User: How can an antibody grip a site built largely from loop, where valines and prolines offer only small nonpolar surfaces among charged neighbours? The target is peptidase inhibitor I78 from Brevundimonas, possibly just one domain of it.

Target sequence: MNPTADLCRAGEMQWLVGKPKTEIPVPVDVVSRRVTCTTCPVTEDYSPTRLNIFFNEQTSVVEQVRCG

Starting antibody Fv: VH: QVQLVQSGAEVKKPGSSVKVSCKASGGTFSRDVYHWVRQAPGQGLEWMGEILPVLDLIDYNQRFKGRVTITADESTSTAYMELSSLRSEDTAVYYCARLVNTAASASNTIWGQGTLVTVSS VL: DIVMTQTPLSLSVTPGQPASISCRSSQSLLHDDGNTYLHWYLQKPGQSPQLLIYEVSNRASGVPDRFSGSGSGTDFTLKISRVEAEDVGVYYCMQVSNNTITFGQGTKLEIK

The two are predicted to dock like this:
């Protein structure tokens, strides 16, 4: 794995961790961003350009931002 | 609490350019998506493009074929839309807006007051 | 490009009566993530548009429960169970997909 590859630009979006899910910005390319809860089912496919934003279902707080 | 305040009305000649400003207050400017939407007299709404300032991520409606330029200035919390090679059919009210996100927050949506641009010879 | 077609383009309703507005897309708005990004806006006379319904059927904050949205795929409906004077204006459906946003033509609602 190339540790400097960040094709979905997740590094620039880490400020979301700890924010309410209502603060998640969504540009018009809605399919390149997956917003779901930390325990919710997700597809098994991997997309290096897809930004995943996981929030805690109970608190509605963003816990993780990563590519996949 | 967030407000979008736009620059004043403009009268332009065909072939010139117009740059409309949209100042955001009461929020974190760089972390939201700002859209531009226009409305010709008596007509519906037409999306022109968007910017997410934190990423400098810009998307355009291809119908404008490179005539539109959208920018943001984080130091003044201001988004800009410039439309070049103006034609009479570009006469419209131009809005900046925060349109609905995929999240369930109606309080994150807001529109500016609109800027009338009149293109006439 | 996705074409959004609203019907009717104009309607005149007696206060207290229901109203129904249709929005049809030229292709399915169901995305691979299972969501449908179809929203409704109301532009009251002399005002900027305001969000009414998001993601097909969810009312925005402060929107009365007489407003409801439904539909799937290519066919969507906004209903007002009992029209009130404050409901006058132009209603727009809006879709978000693949690097673009498209509005319907609008439906003007008047009180008769």
């Amino acid at each position: 794995m190339n540790p400097t590859a960040d094709l979905c630009r997740a590094g620039e979006m880490q400020w979301l961790v700890g924010k309410p899910k209502t603060e998640i910005p969504v540009p018009v390319d809605v399919v390149s961003r997956r917003v779901t809860c930390t325990t919710c089912p997700v597809t098994e496919d991997y997309s290096p350009t897809r930004l995943n934003i996981f929030f805690n279902e109970q608190t509605s707080v963003v816990e993780q931002v990563r590519c996949g | 609490q967030v407000q979008l305040v736009q620059s004043g009305a403009e009268v332009k000649k065909p072939g010139s350019s117009v740059k409309v400003s949209c100042k955001a207050s009461g929020g974190t400017f760089s972390r939201d998506v700002y859209h531009w939407v226009r409305q010709a007299p008596g007509q519906g709404l037409e999306w022109m493009g968007e910017i997410l300032p934190v990423l400098d991520l810009i998307d355009y409606n291809q119908r404008f074929k490179g005539r539109v330029t959208i920018t943001a200035d984080e130091s003044t919390s201001t988004a800009y839309m410039e439309l070049s090679s103006l034609r009479s059919e570009d006469t419209a009210v131009y809005y900046c807006a925060r349109l609905v996100n995929t999240a369930a927050s109606a309080s994150n949506t807001i529109w500016g007051q609109g800027t009338l641009v009149t293109v006439s010879s | 490009d996705i074409v959004m077609t609203q019907t009717p383009l104009s309607l005149s309703v007696t206060p207290g009566q229901p109203a129904s507005i249709s929005c049809r897309s030229s292709q399915s708005l169901l995305h691979d993530d299972g969501n449908t990004y179809l929203h409704w806006y109301l532009q009251k006379p002399g005002q900027s548009p305001q969000l009414l319904i998001y993601e097909v059927s969810n009312r925005a904050s402060g929107v009365p429960d007489r407003f409801s949205g439904s539909g799937s795929g290519t066919d969507f409906t906004l209903k007002i169970s009992r029209v009130e004077a404050e409901d006058v204006g132009v209603y727009y459906c809006m879709q978000v997909s693949n690097n673009t946003i498209t509005f319907g033509q609008g439906t003007k609602l008047e009180i008769k």

Advisor: It has to fit those small side chains closely and find partners for any backbone groups it buries. At the start, heavy W47, E50 and D59 and light V96 and I101 surround target V28, while heavy V33, E50 and L57 meet target P27. Numbering is sequential along each chain. All structures and effects here are predicted, with no binding measurements behind them.

User: What does heavy E50D do to the starting design?

Advisor: It is expected to hurt. Heavy E50 lies against target P27 and V28 and hydrogen-bonds to the V28 backbone. Aspartate keeps the charge but is one carbon shorter, so it may not reach, though there is no reliable pose to confirm that. The start remains the running best.

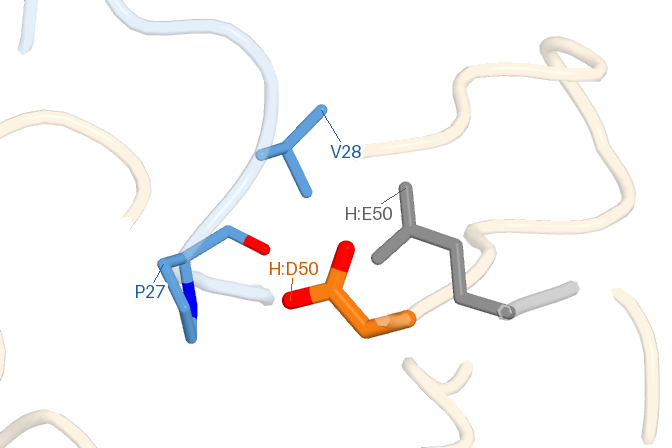
Heavy E50D beside target P27 and V28, with the old side chain gray, the new one orange and target residues blue. Only one of the repeated predictions is pictured each time, with dashes for its possible hydrogen bonds; the text follows the consensus of the predictions, so the two can differ.

User: And heavy H35F with light V96I?

Advisor: Predicted affinity is far lower. Light V96 rests on target V28, which heavy H35 only grazes. Both replacements add bulk and may crowd that valine, but the new pose is uncertain and neither can be blamed alone.

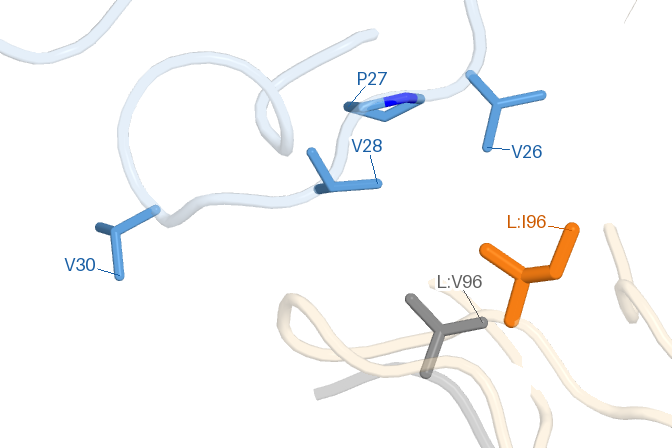
Light V96I near target V26, P27, V28 and V30.

User: How about heavy T102F with light N99K?

Advisor: This candidate is a better predicted binder and becomes the running best. Where heavy T102 touches target V26, the phenylalanine spreads across target K21, I24, V35 and F55, a largely nonpolar patch suited to a ring, and its backbone bonds to that of I24. Light N99 hardly meets the target, whereas the lysine makes a salt bridge with target D29 and a backbone hydrogen bond with V28. Light H31 and D33 gain contacts too. Either replacement, or both, could account for the gain.

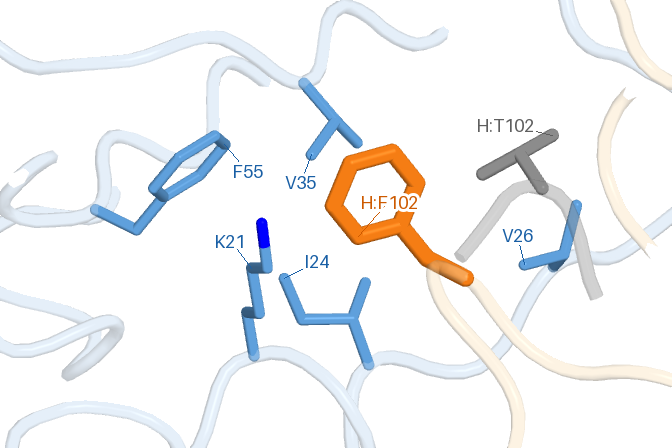
Heavy T102F among target K21, I24, V26, V35 and F55.

User: What follows from heavy V33W with light S97H and T100Y?

Advisor: The combination is predicted to be severely damaging. Heavy V33 sits against target P25 and P27, and both light residues skim target V28. Three larger rings may not fit so near the loop, although no dependable structure shows this.

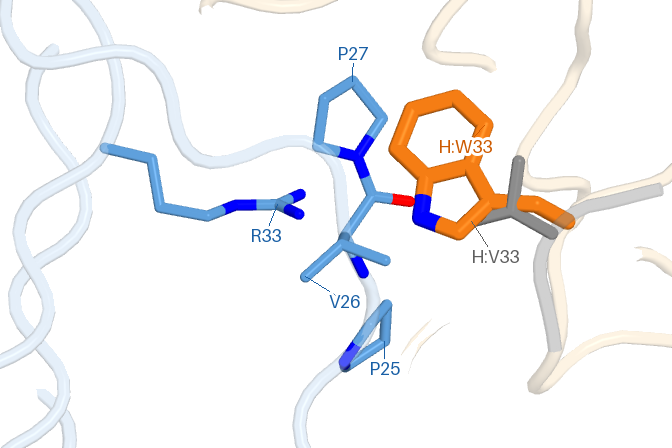
Heavy V33W near target P25, V26, P27 and R33.

User: What about heavy V100P and F102S with light I101L?

Advisor: Together they are expected to hurt. Serine at heavy 102 reaches only target V26, giving up the ring's broad contact, which is a plausible cause. Heavy P100 has no stable contact, light L101 still meets target V28, and light K99 loses its salt bridge.

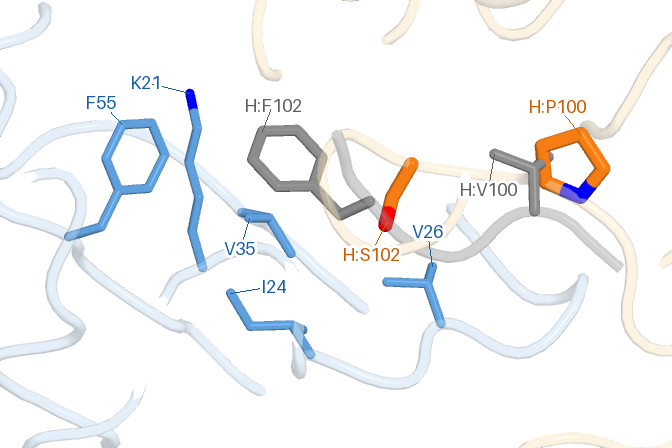
Heavy F102S and V100P with target K21, I24, V26, V35 and F55.

User: How does heavy D59W fare?

Advisor: It gives a poorer predicted binder. Tryptophan keeps the contact with target V28 and adds D29, but heavy F102 leaves target I24 and F55, and light D33 leaves target R34. The local gain seems to cost packing elsewhere.

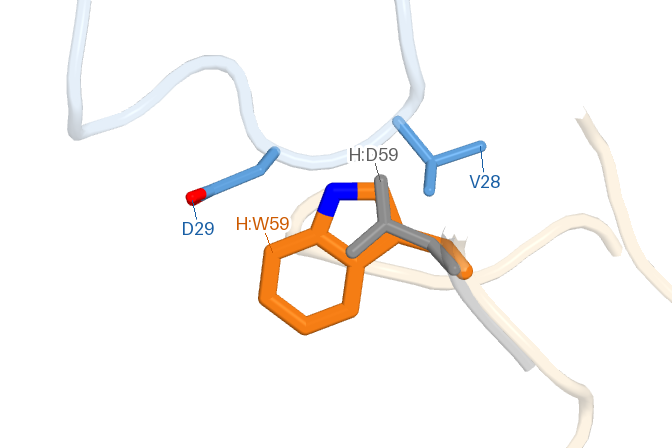
Heavy D59W beside target V28 and D29.

User: And heavy N101F, in CDR-H3?

Advisor: Predicted affinity is lower. The asparagine lies on target I24, while the phenylalanine turns to V26 and V28. Neighbouring heavy F102 loses target K21, I24 and F55, suggesting that the second ring displaces the first.

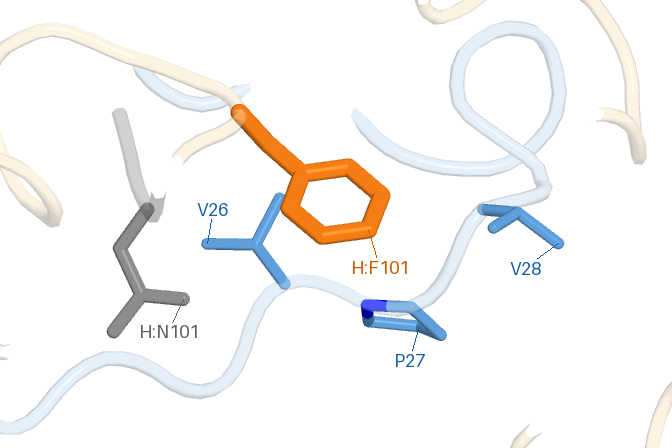
Heavy N101F near target V26, P27 and V28, with the old binder laid onto the new pose.

User: What happens with light D33V and V96G?

Advisor: The pair is predicted to be damaging. Light D33 touches target R34 and V35 and hydrogen-bonds to the V35 backbone. Valine's side chain cannot make that bond and meets target T36 instead. Glycine at light 96 gives up most of the contact with target V28. Either loss could matter.

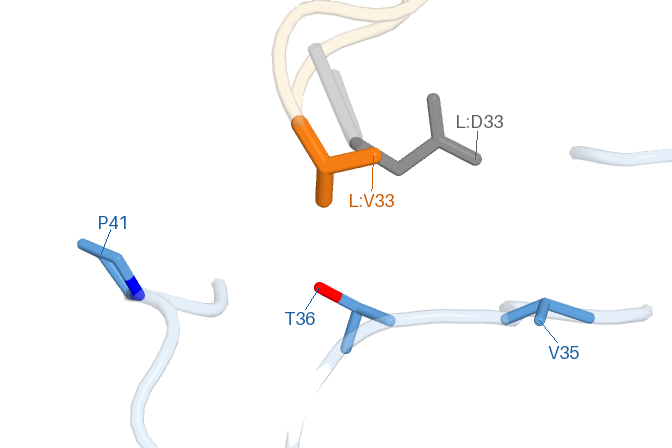
Light D33V near target V35, T36 and P41, with the old binder laid onto the new pose.

User: And heavy E50W and A103W with light K99H?

Advisor: This is a poorer predicted binder, with a shifted pose. Heavy A103 touches only target K21, while its replacement takes the patch that heavy F102 holds in the running best. Heavy 50 and light 99 lose their hydrogen bonds to target V28, and the D29 salt bridge goes. The added bulk apparently cannot compensate.

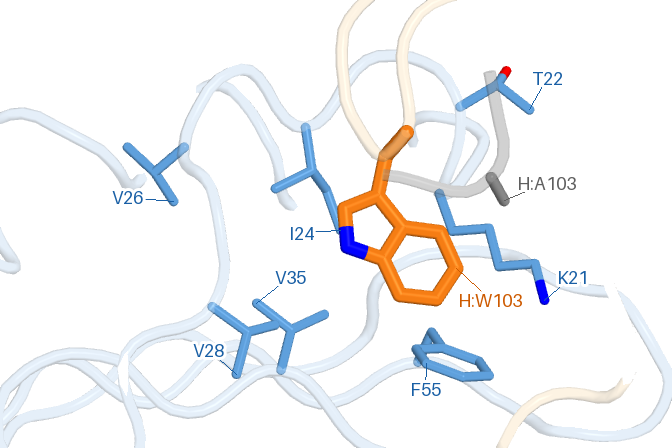
Heavy A103W among target K21, I24, V35 and F55.

User: What of heavy R31F and F102L with light K99Y?

Advisor: Predicted affinity is much lower. The replacements remove a possible repulsion between heavy R31 and target K19, but also the ring on the nonpolar patch and the charge paired with target D29. Without a trustworthy pose, the cause stays open.

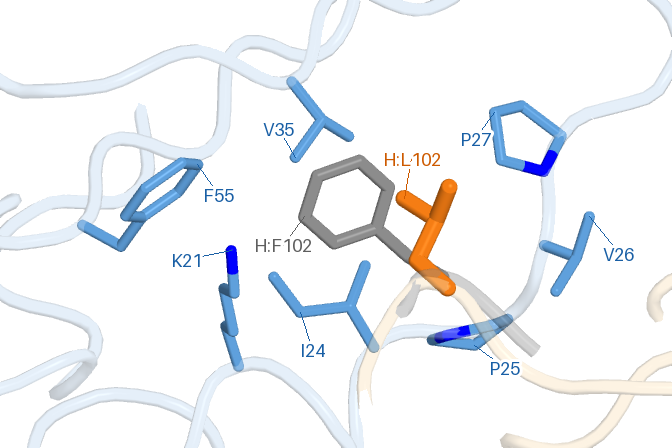
Heavy F102L with target K21, I24, V35 and F55.

User: How do heavy N101P, F102I and A103G compare?

Advisor: They are predicted to be tolerated, leaving the running best unchanged. Proline only brushes target I24 and its neighbours, isoleucine keeps just V35 from the patch, and glycine loses K21. The contacts do not explain why this costs so little.

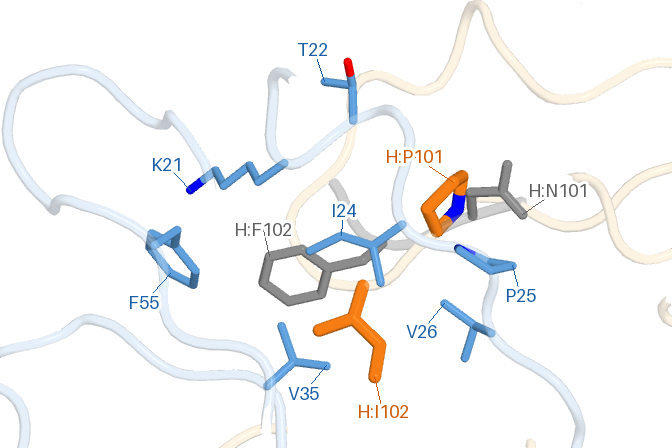
Heavy F102I and N101P near target T22, I24, V26 and V35.

User: What does light N98L do in CDR-L3?

Advisor: It is expected to hurt. Both side chains rest on target V31, so the effect may be indirect. Heavy N101 and F102 gain contact with target V26, but heavy F102 loses target F55 and light D33 loses its hold on target V35.

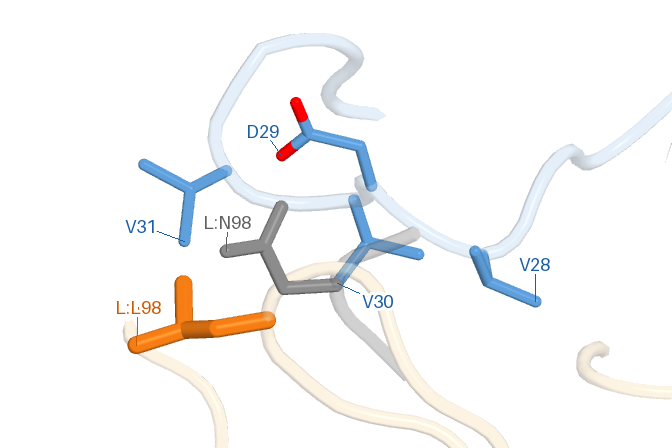
Light N98L beside target V28, D29, V30 and V31.

User: And heavy L57E, in CDR-H2?

Advisor: It is predicted to be advantageous and joins the running best. Glutamate keeps leucine's contact with target P27 and adds a salt bridge to target R33. That pairing appears to outweigh both the nearby negative charge of target D29 and the contacts light D33 loses with target R34 and V35.

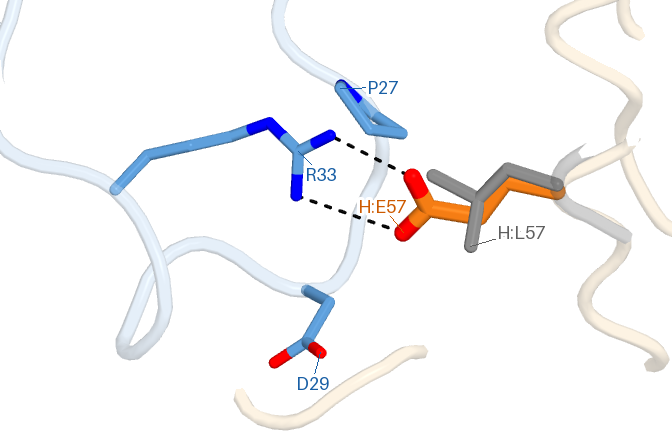
Heavy L57E with target P27, D29 and R33.

User: What if heavy F102T restores the starting residue?

Advisor: Predicted affinity is lower. In this running best the ring touches target V26 and V35, whereas threonine touches V26 and V30. This single replacement supports phenylalanine over threonine, perhaps because it covers more nonpolar surface.

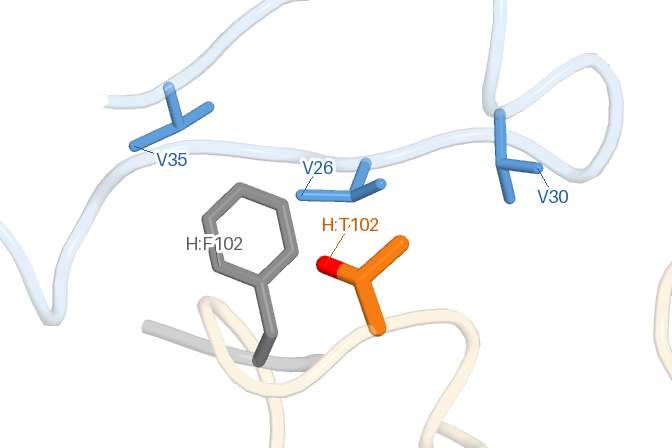
Heavy F102T near target V26, V30 and V35.

User: How about heavy D32H and V100P with light I101L?

Advisor: This candidate is a far better predicted binder, and all three replacements enter the running best. Their own contacts explain little: heavy 32 has no stable contact before or after, heavy P100 grazes target V26, and light 101 loosens on target V28. Elsewhere, light H31 gains hydrogen bonds to the backbone of target V30 and R33, and light D33 regains target R34, so the loops may settle differently. Heavy V100P and light I101L also appear in the poorer candidate with heavy F102S, a reminder that a group's outcome does not judge each member.

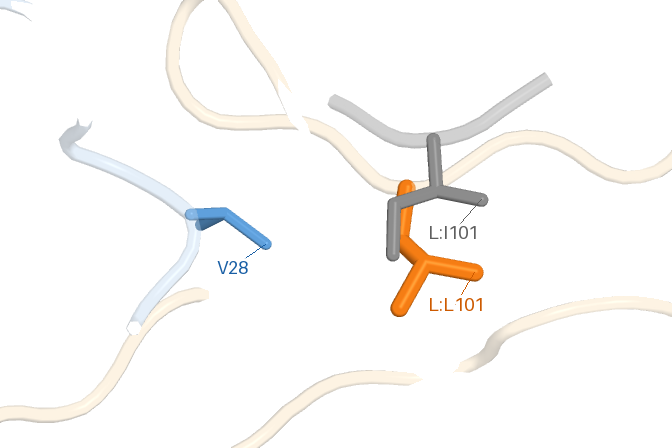
Light I101L beside target V28.

User: And heavy V33W with heavy N101I?

Advisor: They are expected to hurt badly. Tryptophan extends from target P27 to P25 and V26, even bonding to the P25 backbone. However, isoleucine moves from target I24 to V28 and lacks asparagine's bond to the T22 backbone, while heavy E57 and D59 lose target P27 and V28, respectively. The new contacts may unseat the established ones.

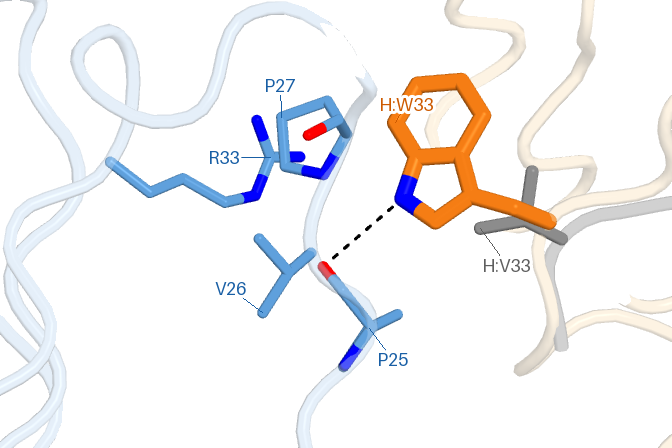
Heavy V33W with target P25, V26, P27 and R33.

User: What does heavy A103K change?

Advisor: Predicted affinity is about level, so the running best keeps alanine. Both residues touch target K21, and the flexible lysine may hold its charge clear of it.

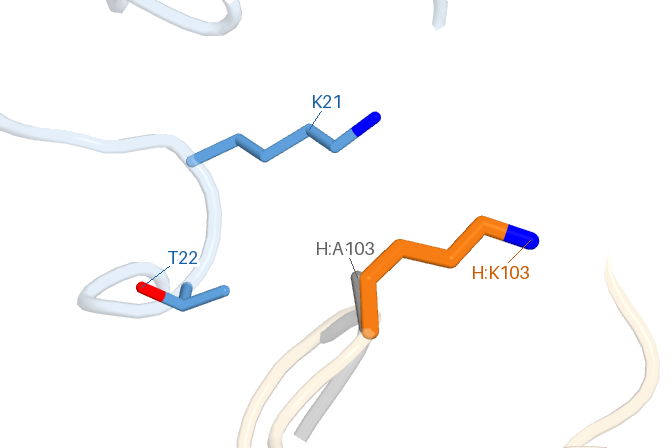
Heavy A103K beside target K21 and T22.

User: And heavy L52F?

Advisor: It is predicted to be tolerated, but is not carried forward. The ring keeps target P25 and adds M13 and P27, while heavy E57 loses target P27, so the changes may cancel.

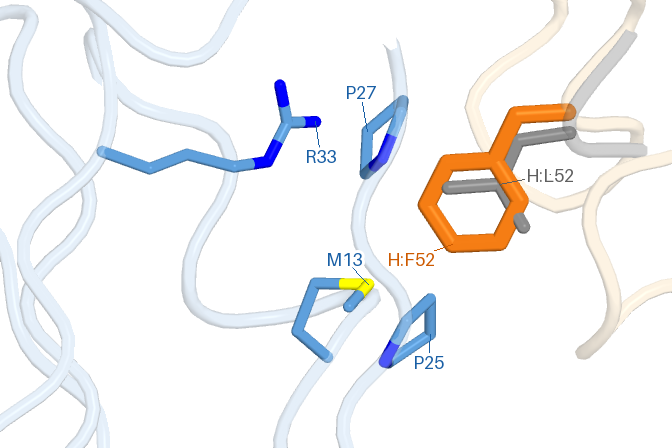
Heavy L52F near target M13, P25, P27 and R33.

User: Which design is best overall?

Advisor: The one carrying heavy D32H, L57E, V100P and T102F with light N99K and I101L. It is a far better predicted binder than the start, with a confidently modelled interface.

Final sequence: VH: QVQLVQSGAEVKKPGSSVKVSCKASGGTFSRHVYHWVRQAPGQGLEWMGEILPVLDEIDYNQRFKGRVTITADESTSTAYMELSSLRSEDTAVYYCARLPNFAASASNTIWGQGTLVTVSS VL: DIVMTQTPLSLSVTPGQPASISCRSSQSLLHDDGNTYLHWYLQKPGQSPQLLIYEVSNRASGVPDRFSGSGSGTDFTLKISRVEAEDVGVYYCMQVSNKTLTFGQGTKLEIK

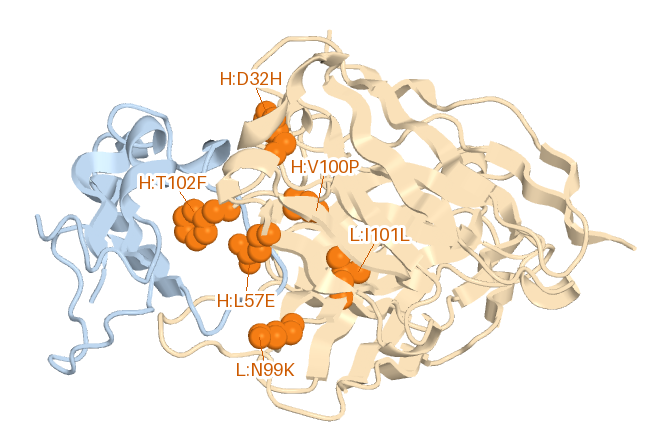
The whole final complex, with the target pale blue, the binder pale orange and side chains that differ from the start as orange spheres.

User: So what does this target want from a binder?

Advisor: The predictions favor a close fit around target P27 and V28, with compact valines at heavy 33 and light 96, heavy W47 and D59 alongside, and a glutamate at heavy 50 long enough to reach the backbone. They favor another glutamate at heavy 57, facing target R33, and phenylalanine over threonine at heavy 102, by target I24, V35 and F55, though isoleucine is tolerated there in one combination. Heavy N101 and light H31, D33 and K99 add hydrogen bonds to the target backbone. Heavy H32 and P100 and light L101 are supported only as a group.

They argue against shortening heavy E50, putting rings at heavy 59 or 101, or placing leucine at light 98. Combinations that enlarge heavy 33 or light 96 also fare poorly. Extra bulk is tolerated at heavy 52 and, as lysine, at heavy 103, but elsewhere a new contact often comes at the expense of existing ones.